Mutating a minibinder against a bacterial DUF721 protein

The target is a bacterial DUF721 domain-containing protein, and the sequence used here may be a single domain of it. The site considered is a mostly helical stretch near its N-terminus, together with a short piece of strand.

Target sequence: MEKIDKKLFEKRLRKMGIKRQVDSALVCQEFNAAVKNVLGSDGARNIEAVSFNKGTLKVKTASSIWGQELFLKKEKLLANIEEVKDLKLSY

Starting design, a 77-residue minibinder: SSEYAARFAALTIPARRMVIRNTRNEVRELQDYLRREREEGEDDPEFRNDILGYIRYLHEILDLLRYFLRRKIAEEQ

The two are predicted to dock like this:
Amino acid sequence: MEKIDKKLFEKRLRKMGIKRQVDSALVCQEFNAAVKNVLGSDGARNIEAVSFNKGTLKVKTASSIWGQELFLKKEKLLANIEEVKDLKLSY
Amino acid sequence: SSEYAARFAALTIPARRMVIRNTRNEVRELQDYLRREREEGEDDPEFRNDILGYIRYLHEILDLLRYFLRRKIAEEQ
Repeated sequence: MEKIDKKLFEKRLRKMGIKRQVDSALVCQEFNAAVKNVLGSDGARNIEAVSFNKGTLKVKTASSIWGQELFLKKEKLLANIEEVKDLKLSY
Repeated sequence: SSEYAARFAALTIPARRMVIRNTRNEVRELQDYLRREREEGEDDPEFRNDILGYIRYLHEILDLLRYFLRRKIAEEQ
């Protein structure tokens, strides 16, 4: 963890509770549902959103083949998830 | 506000587990930060107390999230 900025931490102390985590989980939930709808149960077992932050969705895949399928279907998977500006693989 | 409690209620069980896991990870990161500050001899008692207060708050939030997770699991059985 980078050194914490004290002034920024103080401003966030009371309002940020679970906000970031809930927002991330909602985007991840929508993406995982899209994977199941577009790629079926096989896709859902091999592609999973891990976190979402500042427009970037991190996704883990079971193999490089599923990584290729993820990026081949990227536009279809993200068609209704406008918050996501970029996909990155999570290792 | 309770707005985020309502939004948590809309999450599926796997997504609720994700929120809880990531919140626990944030607590761990804050505790590790405080441990490193003590080992390095850094002492800012006001900032340390602010961090400890936030950790306490996150633990209270975790208890509430676990309660709602258990209820969701029971409702789906």

All structures and outcomes here are computed predictions, and none has been tested by experiment. Each trial mutates the working design, meaning the best so far, and is compared with it. At first this is the starting design, which cannot be placed on the target with confidence.

Trial 1 evaluates N22D. Predicted verdict: a large gain. The binder now takes up a defined position, with Asp22, in its second helix, against target Gln21. The mutation adds a negative charge with little change in shape. That may suit a stretch of target carrying Lys19 and Arg20, but Asp22 shows no salt bridge, and its contact alone does not explain so large an effect. N22D enters the working design.

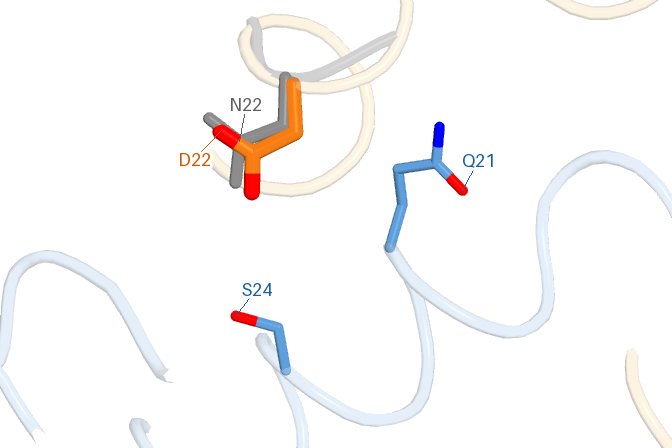
N22D beside target Gln21 and Ser24, with the old binder laid onto the new pose, the old side chain gray, the new one orange and target residues blue. Here and below, any dashes link polar atoms that lie close in one sampled model; the description keeps to bonds found in a majority of the models.

In trial 2, the I61W variant gains predicted affinity. Binder Ile61, in the third helix, rests against target Ile18, and tryptophan keeps the same partner. Its broad ring probably covers that hydrophobic side chain more fully. I61W is carried forward.

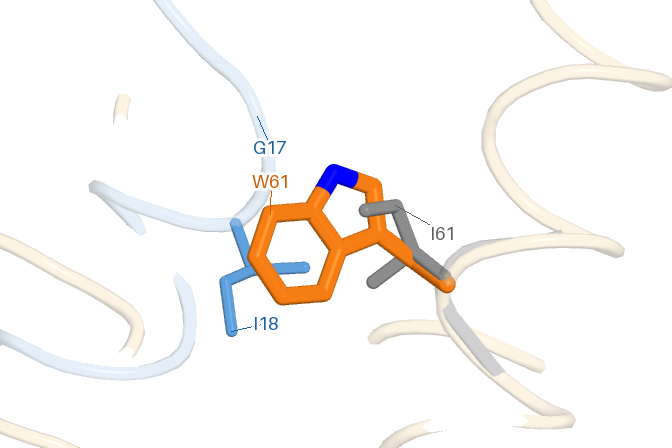
I61W beside target Gly17 and Ile18, with the old binder laid onto the new pose.

Trial 3, E42R against the target: no appreciable effect predicted. Binder Glu42 sits in a loop and only grazes target Lys3, while arginine finds no lasting partner. Reversing a charge should be costly in an important salt bridge, so this contact seems to contribute little. Glu42 stays.

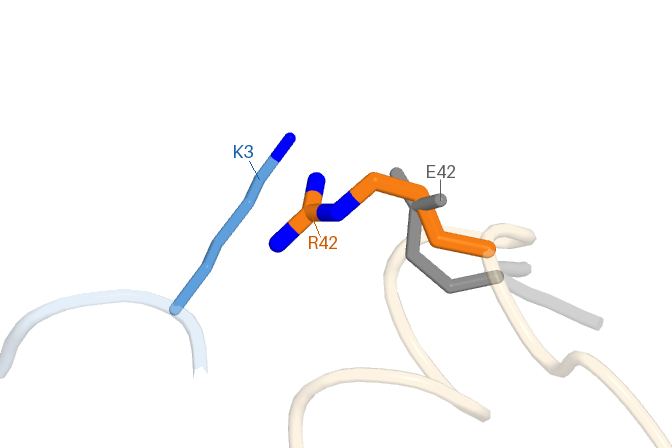
E42R with target Lys3.

Trial 4 evaluates L11S. Predicted verdict: a loss. Binder Leu11, in the loop after the first helix, lies against target Leu26, whereas the small, polar serine only skims Leu26 and Gln29. The binder also shifts. Its Arg7 reaches target Leu26 and its Tyr54 hydrogen-bonds to the backbone of target Gly17, but its Glu29 and Tyr33 lose their contacts with target Met1, Lys3 and Ile4. The new contacts apparently fail to make up for these losses and the weakened hydrophobic pairing. Leu11 is retained.

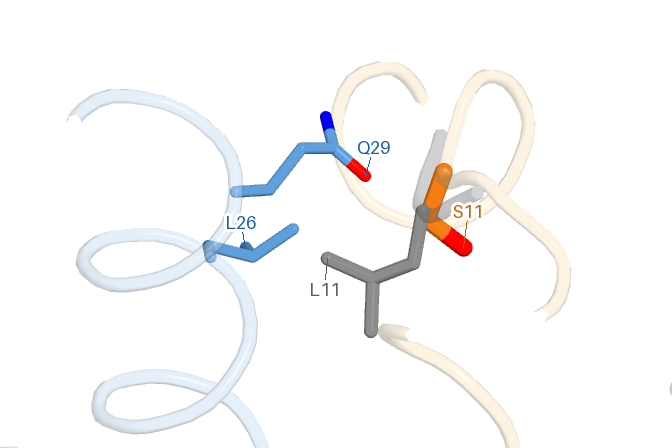
L11S beside target Leu26 and Gln29, with the old binder laid onto the new pose.

In trial 5, the E42Q variant roughly keeps its predicted affinity. Glutamine removes the charge and gives up the faint contact with target Lys3. Negative, positive and neutral side chains now fare alike at this loop position, which suggests that it is peripheral. The working design is unchanged.

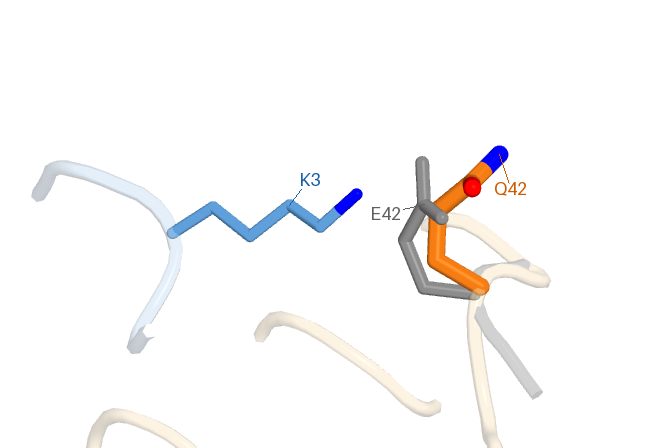
E42Q with target Lys3.

Trial 6, F47L against the target: predicted to make little difference. Binder Phe47, in the third helix, meets target Ile4, Lys6 and Phe9, while leucine meets Ile4, Asp5 and Phe9. A salt bridge to target Lys6 passes from binder Asp44 to Asp50. Binder Arg7 gains contact with target Leu26, binder Tyr33 hydrogen-bonds to the target's Ile4 backbone, and binder Glu29 leaves target Met1. A smaller hydrophobic side chain seems adequate beside target Phe9, but it offers no advantage and is not adopted.

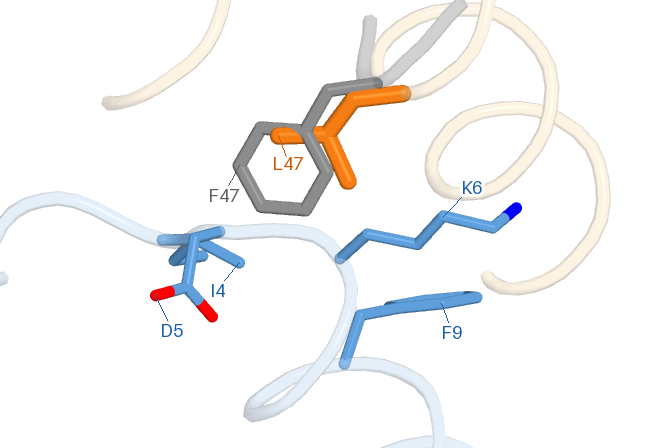
F47L with target Ile4, Asp5, Lys6 and Phe9.

Trial 7 evaluates V19A+D22N. Predicted verdict: a large loss. Before the change, binder Val19 lies against target Gln21 and Val22, and binder Asp22, a helical turn away, also meets Gln21. Afterward the binder has no reliable placement. Undoing the first mutation could be enough to cause this, but alanine also removes hydrophobic surface, and the two effects cannot be separated. Both mutations are dropped.

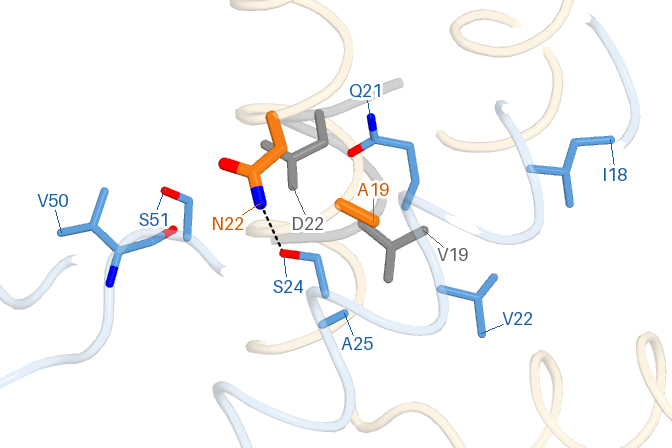
V19A+D22N with target residues including Ile18, Gln21, Val22 and Ala25.

In trial 8, the Y4F variant gains modelled affinity. Binder Tyr4, in the first helix, contacts target Ile18, Lys19 and Val22, and phenylalanine keeps just the hydrophobic partners, Ile18 and Val22. Nearby, binder Arg7 settles against target Leu26, and the backbone of binder Ala10 hydrogen-bonds to target Gln29. Removing the hydroxyl may make the ring easier to bury and let the helix seat better. Y4F joins the working design.

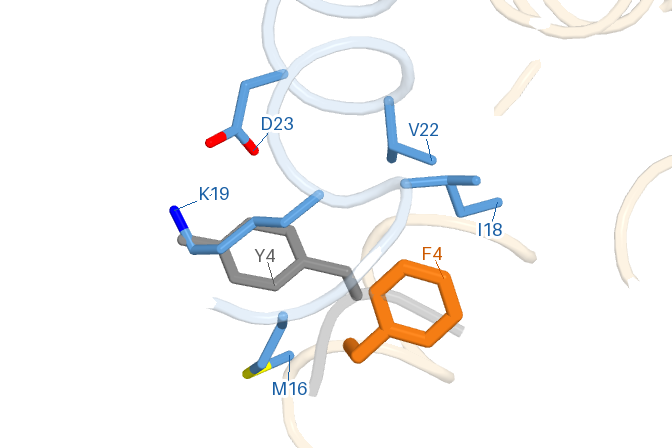
Y4F with target Met16, Ile18, Lys19, Val22 and Asp23.

Trial 9, M18S+F47L against the target: strongly unfavorable in the prediction. Binder Met18, in the second helix, covers target Ala25 and Cys28, while serine holds no stable contact. Binder Arg21 also loses its hydrogen bond to the backbone of target Val50. Binder Leu47 keeps target Phe9 and trades Lys6 for Ile4. New salt bridges from binder Glu37 and Glu42 to target Lys3, and a hydrogen bond from binder Tyr33 to the target's Ile4 backbone, do not compensate. Suspicion falls on M18S, although the neutral result for F47L predates Y4F. Neither mutation is kept.

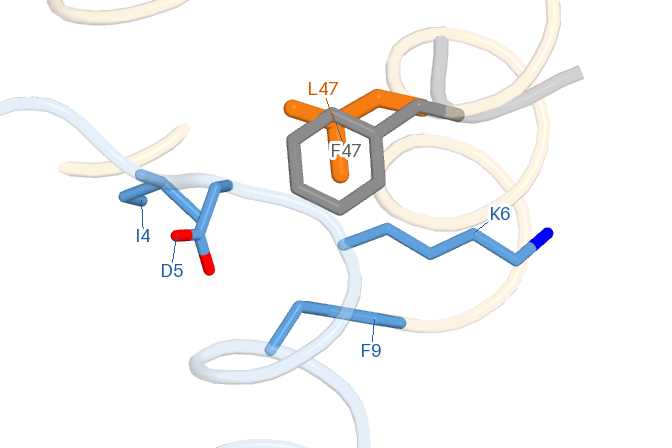
F47L, from M18S+F47L, with target Ile4, Asp5, Lys6 and Phe9.

Trial 10 evaluates F47L alone, now with binder Phe4 present. Predicted verdict: neutral. Leucine again keeps target Phe9 and exchanges Lys6 for Ile4. The hydrogen bond from binder Tyr33 reappears, and binder Glu42 and Glu46 pair with target Lys3 and Lys6, to no net benefit. This assigns the previous loss to M18S, probably because serine is too short and polar to cover target Ala25 and Cys28. Phe47 stays in the working design.

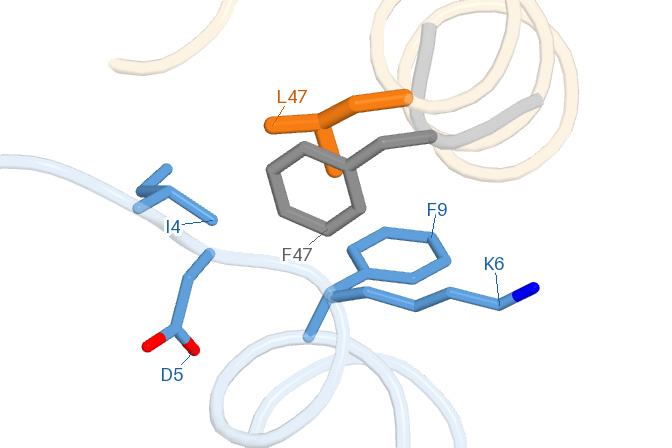
F47L alone with target Ile4, Asp5, Lys6 and Phe9.

In trial 11, the T12N+Y54I variant gains computed affinity. In the binder's first loop, Asn12 does what Thr12 did, lying against target Gln29 and hydrogen-bonding to it through both backbone and side chain. In the third helix, Tyr54 contacts target Phe9 and Leu13, whereas Ile54 contacts Glu10, Leu13 and Arg14. The compact isoleucine may fit well between the leucine and the aliphatic parts of those charged side chains. The visible change is at position 54, but neither mutation is tested alone, so the credit belongs to the pair. Both are carried forward.

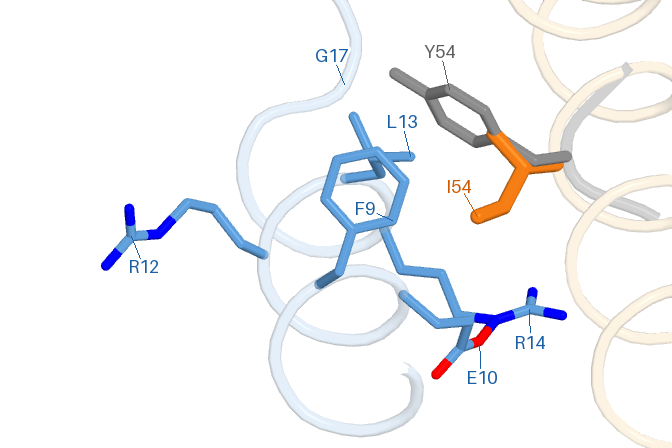
Y54I with target residues including Phe9, Glu10, Leu13 and Arg14.

Trial 12, T23V+L58H against the target: essentially no predicted effect. In the binder's second helix, valine firms up the threonine's light contact with target Ile18 and Gln21. In the third, Leu58 brushes target Gly17 and Ile18, but histidine brushes only Gly17, and binder Tyr57 loses its contact with that glycine. A gain and a loss may cancel, or both changes may be unimportant. The pair is set aside.

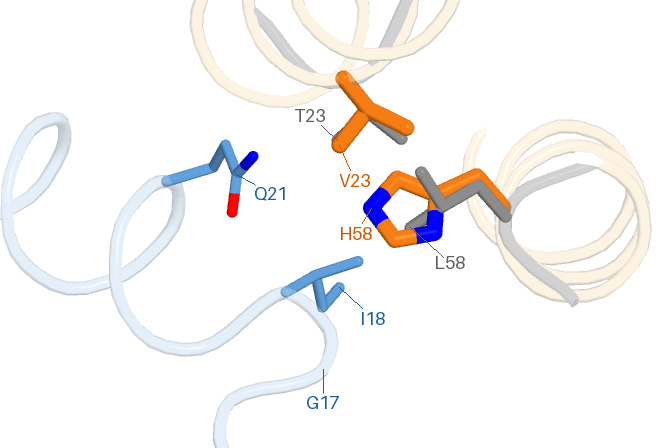
T23V+L58H with target Gly17, Ile18 and Gln21.

Trial 13 evaluates L11I+L30I. Predicted verdict: a large loss. Binder Leu11 by now spans target Ala25 and Leu26. Isoleucine reaches only Leu26, and binder Ala15 comes away from target Gln29. In the binder's second helix, Ile30 meets target Leu13 more closely than leucine did, and Tyr33 picks up target Phe9. Isoleucine branches next to the backbone, which could disturb the loop at position 11, the helix at position 30, or both. Both leucines remain.

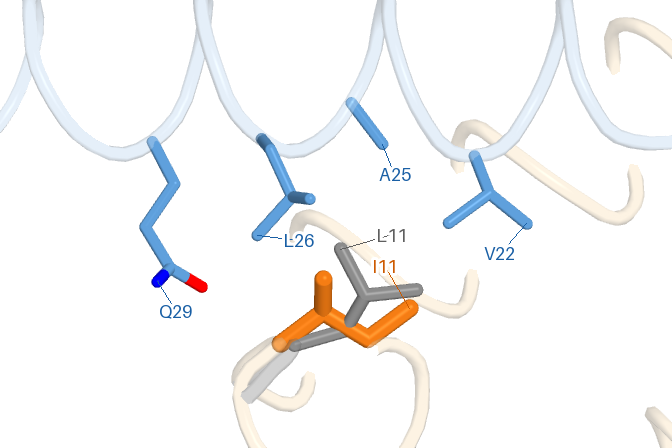
L11I with target Val22, Ala25, Leu26 and Gln29.

In trial 14, the R7F variant loses predicted affinity. Binder Arg7, in the first helix, forms a salt bridge with target Asp23 while lying against Leu26. Phenylalanine does neither and turns to target Val22, which binder Phe4 no longer contacts. The ring thus seems to sacrifice a charge pair to compete for surface already covered. New contacts from binder Leu30 to target Phe9 and from binder Tyr33 to target Met1 do not offset this, and Arg7 stays.

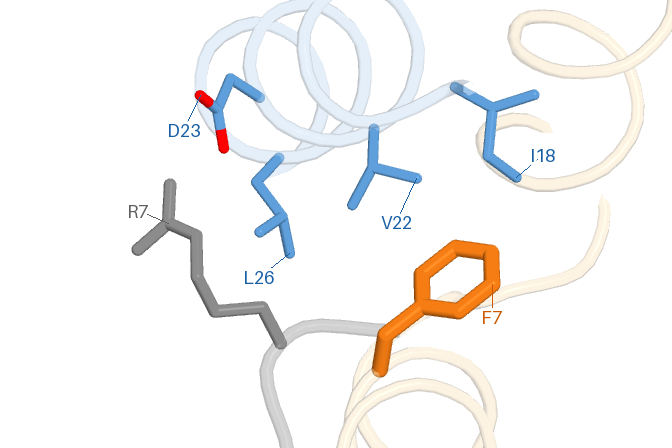
R7F with target Ile18, Val22, Asp23 and Leu26.

Trial 15, L11E against the target: predicted to be strongly unfavorable. With glutamate replacing the leucine that covers target Ala25 and Leu26, no dependable binding arrangement emerges. The likely cause is the cost of putting a charge against nonpolar side chains. Together with the milder loss for serine, this points to a need for hydrophobic bulk here. The mutation is discarded.

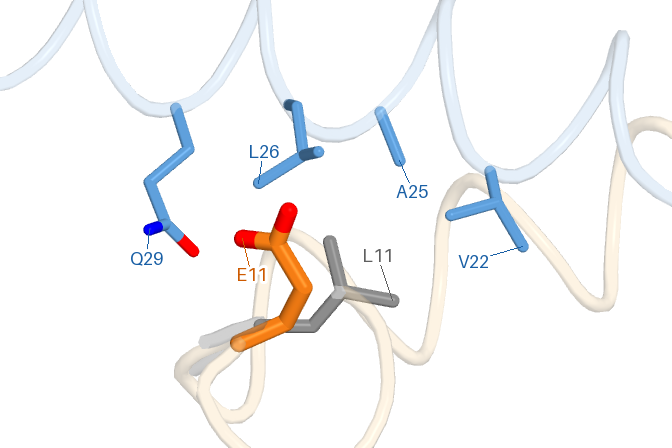
L11E beside target Val22, Ala25, Leu26 and Gln29, with the variant laid onto the earlier design's pose.

Trial 16 evaluates M18L. Predicted verdict: neutral. Leucine keeps the methionine's contact with target Cys28 but not Ala25, and binder Leu30 gains contact with target Phe9. Set beside the serine result, this suggests that position 18 needs a sizeable nonpolar side chain, which does not have to be methionine. The working design is unchanged.

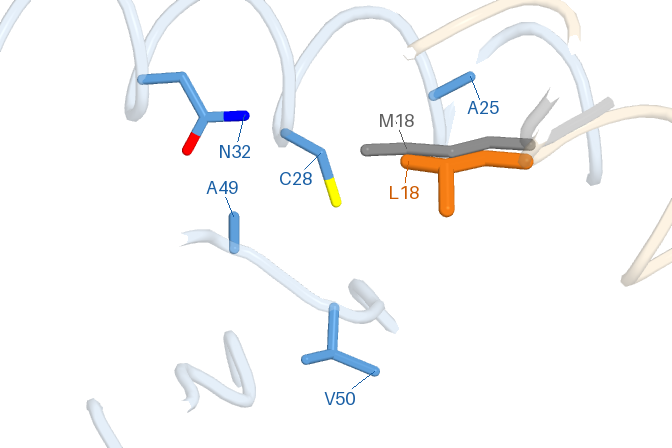
M18L with target Ala25, Cys28, Asn32, Ala49 and Val50.

The best design overall comes from trial 11 and carries Y4F+T12N+N22D+Y54I+I61W. It is predicted to be far better than the start, and its interface is modelled with confidence.

Final sequence: SSEFAARFAALNIPARRMVIRDTRNEVRELQDYLRREREEGEDDPEFRNDILGIIRYLHEWLDLLRYFLRRKIAEEQ

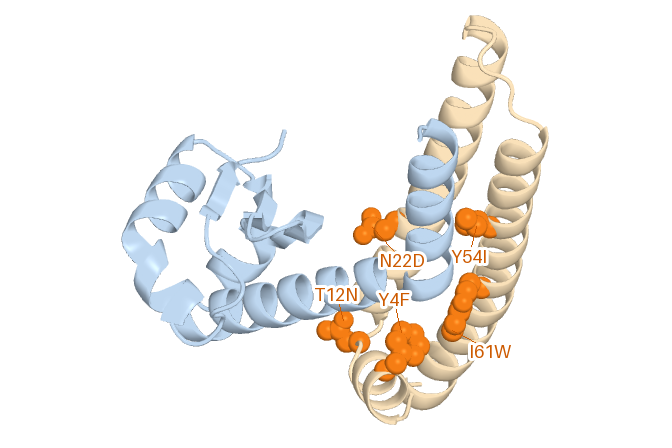
The final complex, with the target pale blue, the binder pale orange and the side chains that differ from the start as orange spheres.

The predictions favor a binder that covers the nonpolar strip of target Ile18, Val22, Ala25, Leu26 and Cys28. On the binder, that means leucine at position 11, methionine or leucine at 18, phenylalanine over tyrosine at 4, and tryptophan over isoleucine at 61, with Val19 and Leu65 adding cover. A second patch, around target Phe9 and Leu13, accepts phenylalanine or leucine at binder position 47 and isoleucine at 54, the latter favored in combination with Asn12.

Around these patches, the predictions favor aspartate over asparagine at binder position 22, beside target Gln21, and arginine at 7, paired with target Asp23. In the final model, binder Ala10 and Asn12 also hydrogen-bond to target Gln29, binder Arg21 bonds to the target's Val50 backbone, and acidic binder residues pair with target Lys3, Lys6, Lys7 and Arg20, although these links are not tested individually. Charge at binder position 42 makes little predicted difference.

The predictions disfavor serine at binder position 11 or 18, glutamate at 11, and phenylalanine in place of the salt-bridging Arg7. They also strongly disfavor V19A+D22N and L11I+L30I, so even conservative-looking swaps call for caution where the binder meets this strip.